# Mutational analysis of a minibinder against the C-terminal region of TonB

The target is the C-terminal region of a TonB protein from Flavobacterium.

Target sequence: MKVLFCVLLVNISIFGYCQESTRDTIYKIDDVDIKPEFPGGMEKFGRFMVKNFRFPDERIKGKVISVFVIEKDGYISEIEIIQDAGYGTGEEYTRVLKKSPKWKPGKKNGSPVRTKYMLPLNLNREIHINGNNR

Starting minibinder sequence: MEVEEILEKFKEKTKEYDVKNIIYFKDGDDYKFYMVTEEEDEDDEDEYYEVLYRLYIDDDGDVEVEKIEKIK

Backbone model:
């Protein structure tokens, strides 16, 4: 969190940092009334992900876990990769998430809220090599 | 059904495809599975393209391989 320590000396020239940072609670996904969701549903999220995700290495097999915030306006922020599958897959997951369209935001008591989302992806490149000569 | 068992069923069902990658994730109580293949154009002997499929277990417990679109 960026902090604003000069606020108490503020005149018109120096405003409190509260204008530049969010102070709103980030809700756990289980604590909201309506969960955030990719536009068109999570089936569309899967299509978006697989079409955009680049597999730079044929040995990729594993789980990449992201944690991010769905903001009140539906945009993704604060992306963190808490488990990586190697070969740059964490960076790739982050890159693709940054291309995401707006989500439907989570809601609490009828109002959009910031919601933390944890989303593991399981990646496997070339599960089948049939043909004996490969 | 455990994910490992589901994956084994998919592996058997898709063994004749040239699978390039699979991505899957949990959505609620179910998993969503997506597969990309490389396929050769029979009309143009040196042309290849990629196809996106959705893989799922239907209500009867059977593996389904649903073609979504040609992507490359």
């Amino acid at each position: 969190m960026k902090v604003l320590f000069c606020v108490l000396l503020v005149n018109i020239s120096i405003f409190g940092y509260c204008q530049e940072s969010t102070r709103d609670t980030i809700y756990k996904i289980d604590d909201v009334d309506i969960k955030p969701e990719f536009p068109g549903g999570m089936e569309k999220f899967g299509r978006f992900m697989v079409k955009n995700f680049r597999f730079p290495d044929e040995r990729i097999k594993g789980k990449v876990i992201s944690v991010f915030v769905i903001e009140k306006d539906g945009y993704i922020s604060e992306i963190e990769i808490i488990q990586d599958a190697g070969y740059g897959t964490g960076e790739e997951y982050t890159r693709v998430l940054k291309k995401s369209p707006k989500w439907k935001p989570g809601k609490k008591n009828g109002s959009p809220v910031r919601t933390k989302y944890m989303l593991p992806l399981n990646l496997n490149r070339e599960i089948h090599i049939n043909g004996n000569n490969r | 059904m455990e994910v490992e068992e589901i994956l084994e069923k998919f592996k058997e069902k898709t063994k004749e495809y040239d699978v390039k990658n699979i991505i899957y994730f949990k959505d609620g109580d179910d998993y969503k599975f997506y597969m990309v293949t490389e396929e050769e154009d029979e009309d143009d002997e040196d042309e290849y393209y990629e196809v996106l499929y959705r893989l799922y277990i239907d209500d009867d417990g059977d593996v389904e391989v649903e073609k979504i679109e040609k992507i490359k």

All structures and all effects on binding described here are computed predictions, not measurements.

## 1. D to Q at position 27

Binder residue D27, on the first strand, rests against target M42. With Q in its place, the target is predicted to find the binder a far looser partner. Q27 only grazes M42, and binder Y34 loses its hydrogen bond to the backbone of target E43, suggesting that the longer, neutral side chain unsettles the fit against this helix.

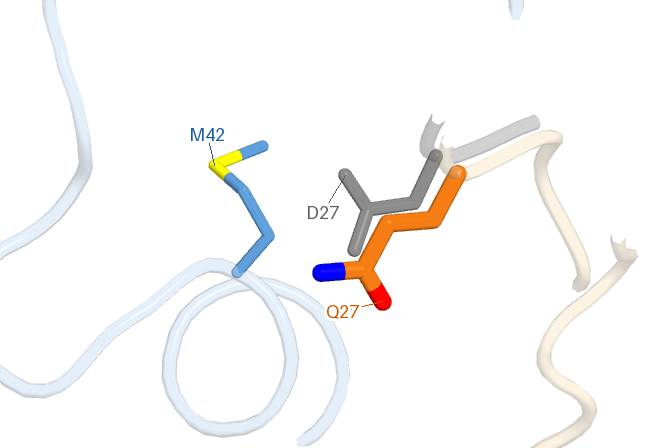
D to Q at position 27 beside target M42, with the old side chain gray, the new one orange and the target blue. In every panel, a dashed line is a polar contact in that particular model; some don't hold up in repeat predictions, and the text doesn't count them.

## 2. F to Y at position 25

F25, on the binder's first strand, contacts target M42, F45, G46 and L121. The mutation to Y greatly decreases predicted affinity. Y25 hydrogen-bonds to the backbone of M42 and G46 and touches target F45, G46, L119 and L121. These bonds may not repay the cost of fitting a hydroxyl into a largely nonpolar site.

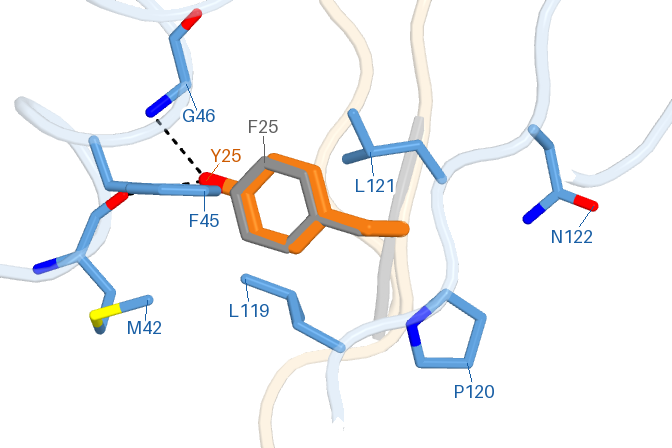
F to Y at position 25, with target M42, F45, G46, L119 and L121.

## 3. F to W at position 25

The larger W replaces the binder ring that lies between target M42, F45, G46 and L121. This variant is expected to bind far worse than the parent. No reliable pose emerges, so contacts cannot explain the result, although the indole may be too bulky for the site.

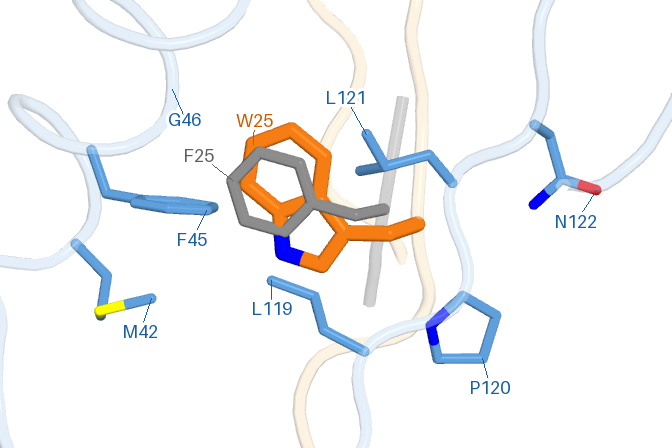
F to W at position 25, with target M42, F45, G46 and L121.

## 4. Y to E at position 34

Y34, on the binder's second strand, lies over target G46 and V50 and hydrogen-bonds to the backbone of E43. Introducing E makes the binder a looser partner in the prediction. E34 touches target G46, R47 and V50, but the hydrogen bond is gone, and binder L52 loses V50. A carboxylate cannot donate that bond, and the nearby positive charge of R47 apparently does not compensate.

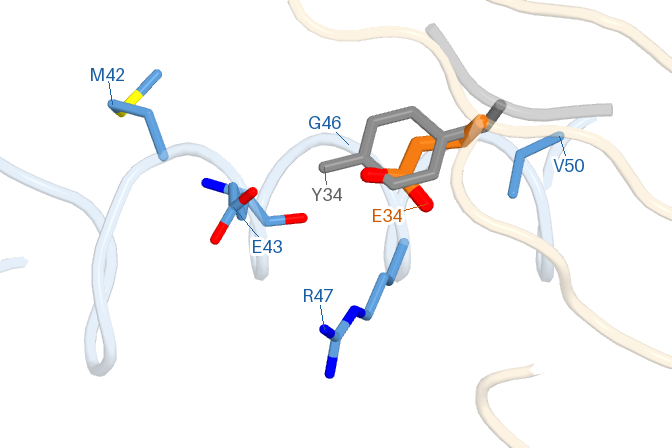
Y to E at position 34, with target E43, G46, R47 and V50.

## 5. F to L at position 25

L keeps a hydrophobic side chain where binder F25 meets target M42, F45, G46 and L121, but removes the ring. The mutation sharply decreases computed affinity. The complex cannot be modelled with confidence, leaving no contacts to interpret, but hydrophobicity alone seems insufficient here.

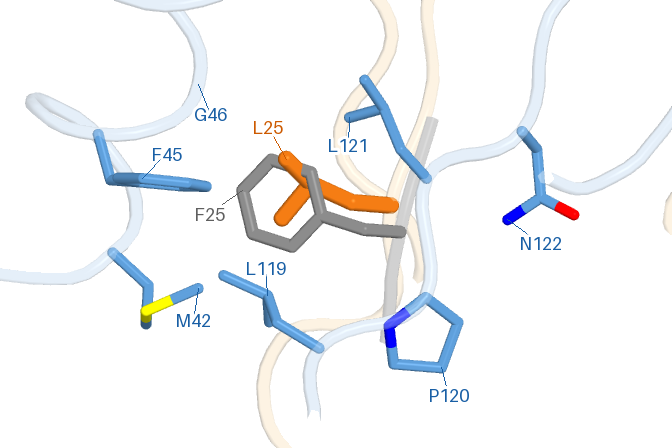
F to L at position 25, with target M42, F45, G46 and L121.

## 6. E to D at position 69

E69, on the binder's fourth strand, forms a salt bridge with target K51. The D variant is predicted to bind about equally, and the parent is retained. D69 keeps the bridge and also lies against K51, whose flexible side chain can probably reach either acid.

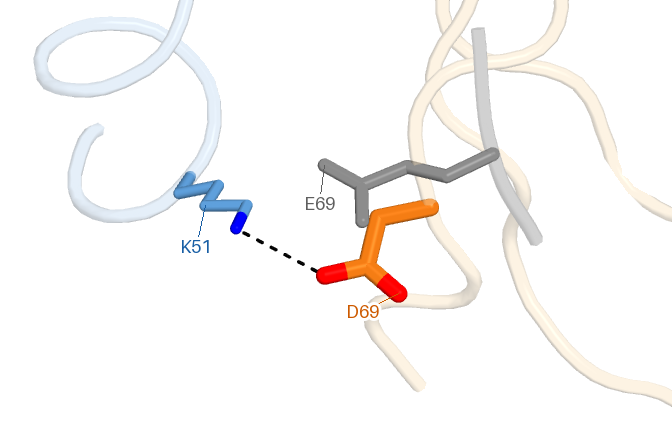
E to D at position 69, with target K51.

## 7. E to N at position 16

Binder E16 sits in a loop and has no persistent contact with the target. With N here, the target is expected to find an essentially unchanged partner. N16 makes no lasting contact either, so the charge appears dispensable. The mutation is not carried forward.

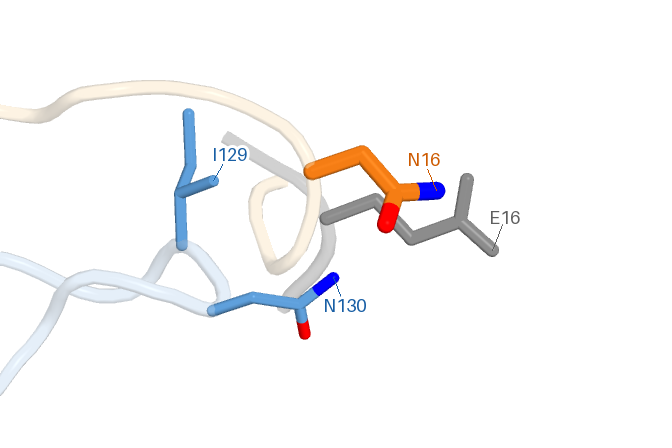
E to N at position 16, with target I129 and N130.

## 8. Y to H at position 24

Y24, on the binder's first strand, pairs with target N122 through backbone hydrogen bonding and also rests against it. The mutation to H greatly decreases predicted affinity. H24 preserves these interactions, so the contacts do not explain the loss. The larger tyrosine ring may support the strand in its pairing conformation.

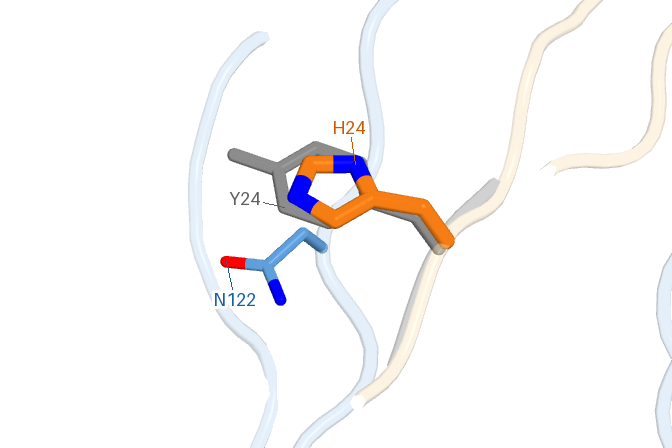
Y to H at position 24, with target N122.

## 9. K to R at position 20

K20, on the binder's first strand, makes a backbone hydrogen bond to target R125, with the two positive charges close together. The R variant is expected to bind about as well as the parent and is not kept. R20 pairs with the backbone of target E126 instead. Its charge is still positive, which may be why little changes.

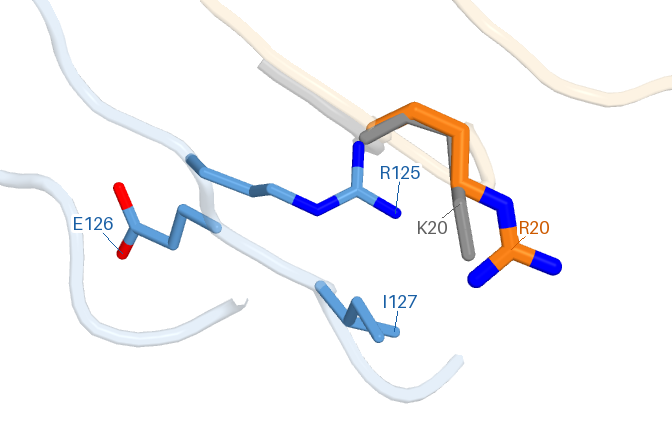
K to R at position 20, with target R125, E126 and I127.

## 10. K to T at position 15

Binder loop residue K15 only brushes target H128 and N130. With T here, the binder is predicted to be much the same partner, and the parent stands. T15 has no stable target contact, while binder K11 now touches target I129. The lost contacts were probably too marginal to matter.

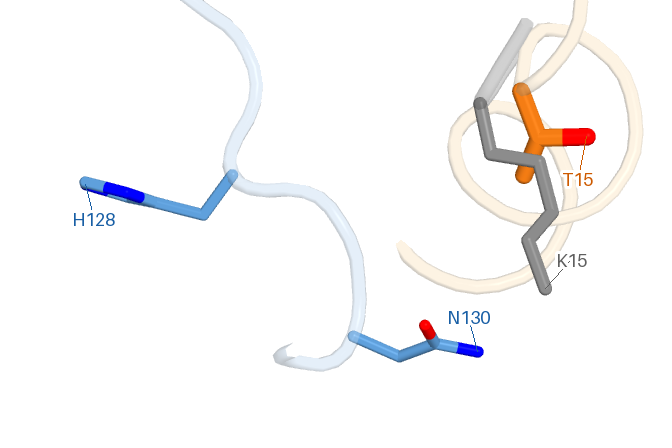
K to T at position 15, with target H128 and N130.

## 11. F to I at position 25

The β-branched I replaces binder F25, which spans target M42, F45, G46 and L121. The mutation strongly decreases modelled affinity. I25 retains F45 and L121 but no longer reaches M42 or G46. Together with the Y, W and L variants, this points to a site suited to a flat, nonpolar ring of phenylalanine's size.

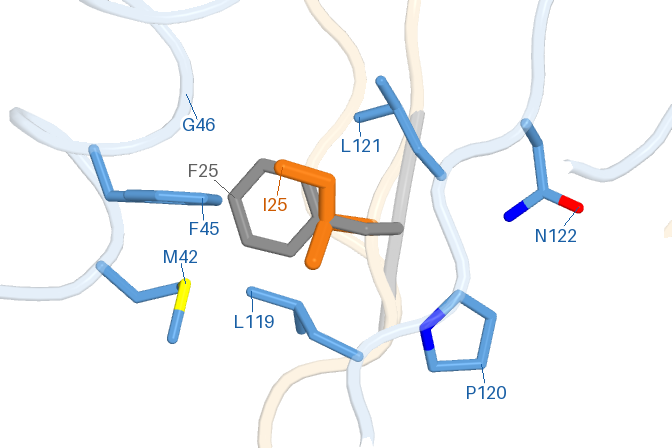
F to I at position 25, with target M42, F45, G46 and L121.

## 12. N to L at position 21

N21, on the binder's first strand, lies against target F55. The L variant is predicted to bind worse. L21 keeps F55 and adds target R125, and binder T14 gains a backbone hydrogen bond to target H128. Added contacts do not account for a loss, though a polar amide may suit the surroundings of R125 better than a hydrocarbon does.

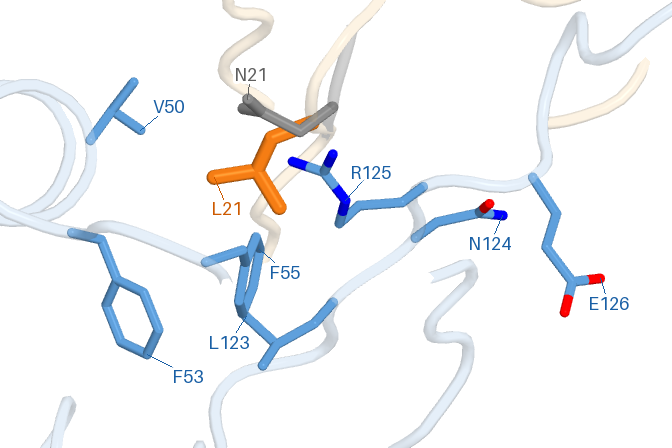
N to L at position 21, with target F55 and R125.

## 13. I to V at position 23

I23, on the binder's first strand, sits in a hydrophobic patch formed by target V50, F53, F55 and L123. With V in its place, the target is predicted to find a tighter partner, and this variant becomes the parent. V23 keeps all but F53. Binder V19 gains target E126 and binder Y34 gains target R47, while binder L52 loses target K51. Removing a methylene group may let the strand settle more comfortably.

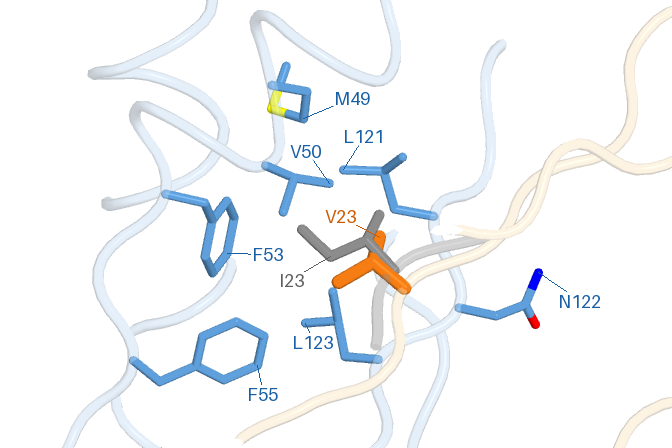
I to V at position 23, with target V50, F53, F55 and L123.

## 14. K to R at position 72

K72, the binder's C-terminal residue, has no sustained contact with the target. The mutation to R increases predicted affinity and joins V23 in the parent. R72 hydrogen-bonds to the backbone of target K51; elsewhere, binder N21 gains target R125 and binder V19 loses target E126. The longer reach and additional donors of arginine plausibly secure this terminus to the target helix.

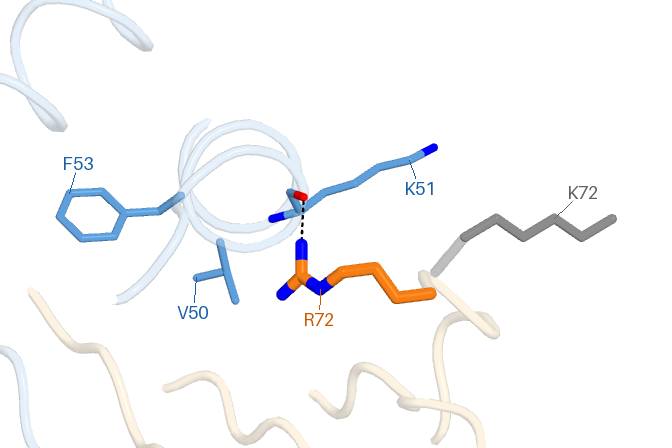
K to R at position 72, with target V50, K51 and F53.

## 15. I to Q at position 22

I22, on the binder's first strand, pairs with the backbone of target N124 and touches I127. The Q variant is expected to bind worse than the parent. The binder adopts a different pose, in which Q22 contacts target E126 and pairs with the backbone of I127. Isoleucine favors strand structure and may help maintain the original alignment.

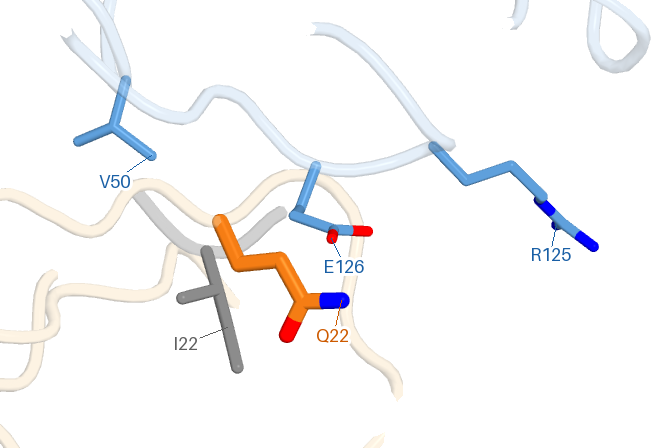
I to Q at position 22, with the parent laid onto the new pose and target V50, R125 and E126 drawn.

## 16. K to L at position 20

In the current parent, binder K20 pairs with the backbone of target E126. Introducing L makes the binder a tighter partner in the prediction, and the mutation is carried forward. L20 keeps the pairing, while binder N21 gains a hydrogen bond to target R125 and binder I22 loses target I127. Since R made little difference in an earlier parent, the benefit may come from removing positive charge near R125.

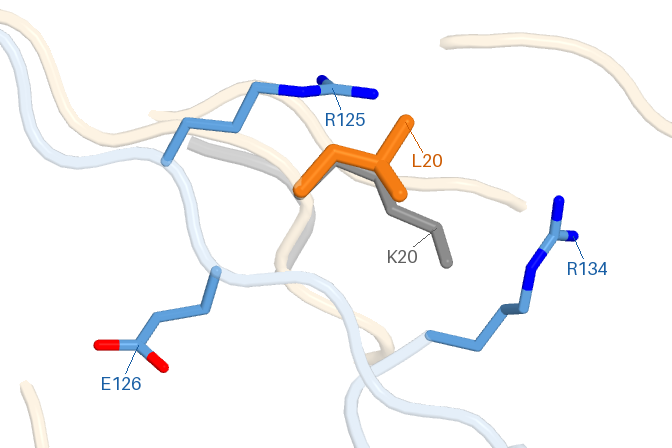
K to L at position 20, with target R125, E126 and R134.

## 17. T to V at position 14

T14, in the binder's helix, makes no regular contact with the target. Exchanging its hydroxyl for the methyl of V leaves predicted affinity about the same, so the parent is retained. V14 likewise stays off the interface, which probably explains the neutral result.

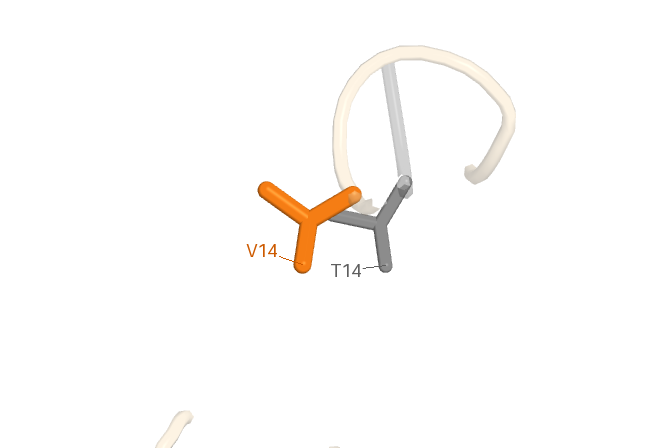
T to V at position 14, with no target residue near enough to draw.

## 18. V to L at position 63

V63 lies on the binder's fourth strand, away from the target. The L variant is expected to bind about equally and is not adopted. L63 does not engage the target either, and the binder appears to accommodate the extra volume.

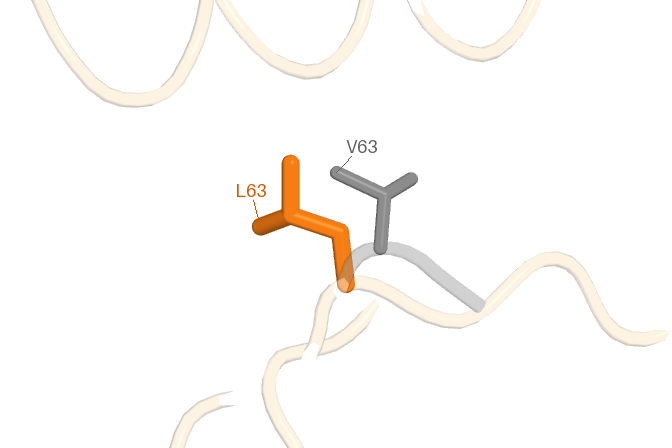
V to L at position 63, with no target residue close enough to show.

## 19. T to S at position 37

T37, on the binder's second strand, has no consistent target contact. With S here, the target is predicted to find a practically unchanged partner, and the parent stands. S37 is also clear of the target, so the missing methyl seems unimportant to the interface.

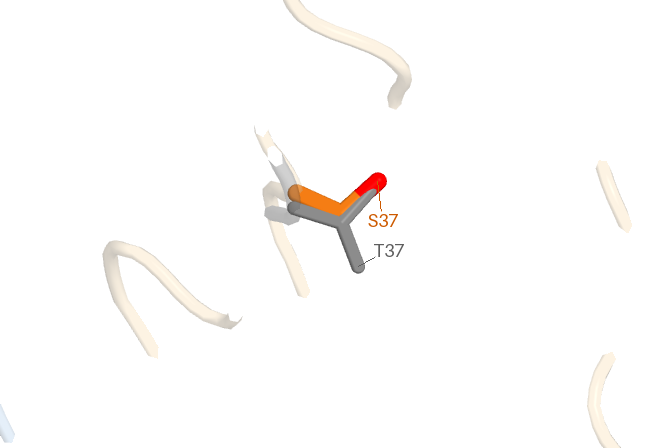
T to S at position 37, with no target residue in range.

## The resulting design and the target's preferences

The best design combines I to V at position 23, K to R at position 72 and K to L at position 20. It is predicted to bind far better than the starting design, and its interface is modelled with confidence.

Final sequence: MEVEEILEKFKEKTKEYDVLNIVYFKDGDDYKFYMVTEEEDEDDEDEYYEVLYRLYIDDDGDVEVEKIEKIR

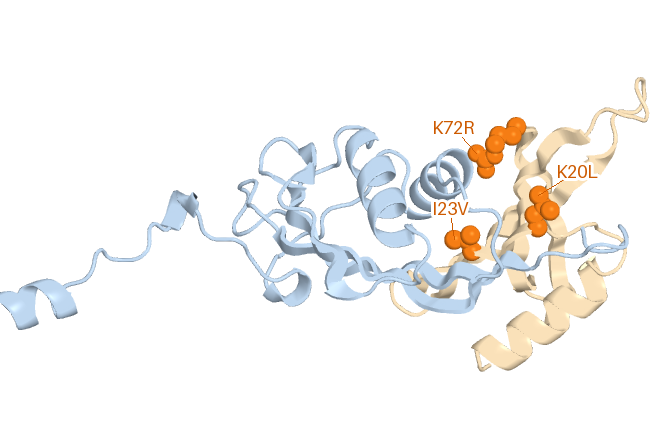
The final complex, with the target pale blue, the binder pale orange and the mutated side chains as orange spheres.

The predictions favor a binder strand that pairs with the target's strand, with binder positions 20, 22 and 24 bonding to the backbones of target E126, N124 and N122. Side chains matter even at these backbone contacts. Uncharged L is favored over a basic residue at 20, I over Q at 22, and Y over H at 24. At binder position 21, the preference is for the polar N, which can hydrogen-bond to target R125.

The same strand supplies the hydrophobic center. A compact V at binder position 23 fits against target V50, F55, L121 and L123, and F at 25 meets target M42, F45, G46, L119 and L121. Larger, hydroxylated and aliphatic replacements for that ring are all strongly disfavored, as is Q in place of binder D27.

Along the target helix, the models favor Y at binder position 34, which both covers the surface and donates a hydrogen bond to the E43 backbone. They accept either acid at binder position 69 opposite target K51, and prefer R at 72 to reach the K51 backbone. An acid at position 34 is best avoided, and conservative mutations that stay away from the interface offer little predicted gain.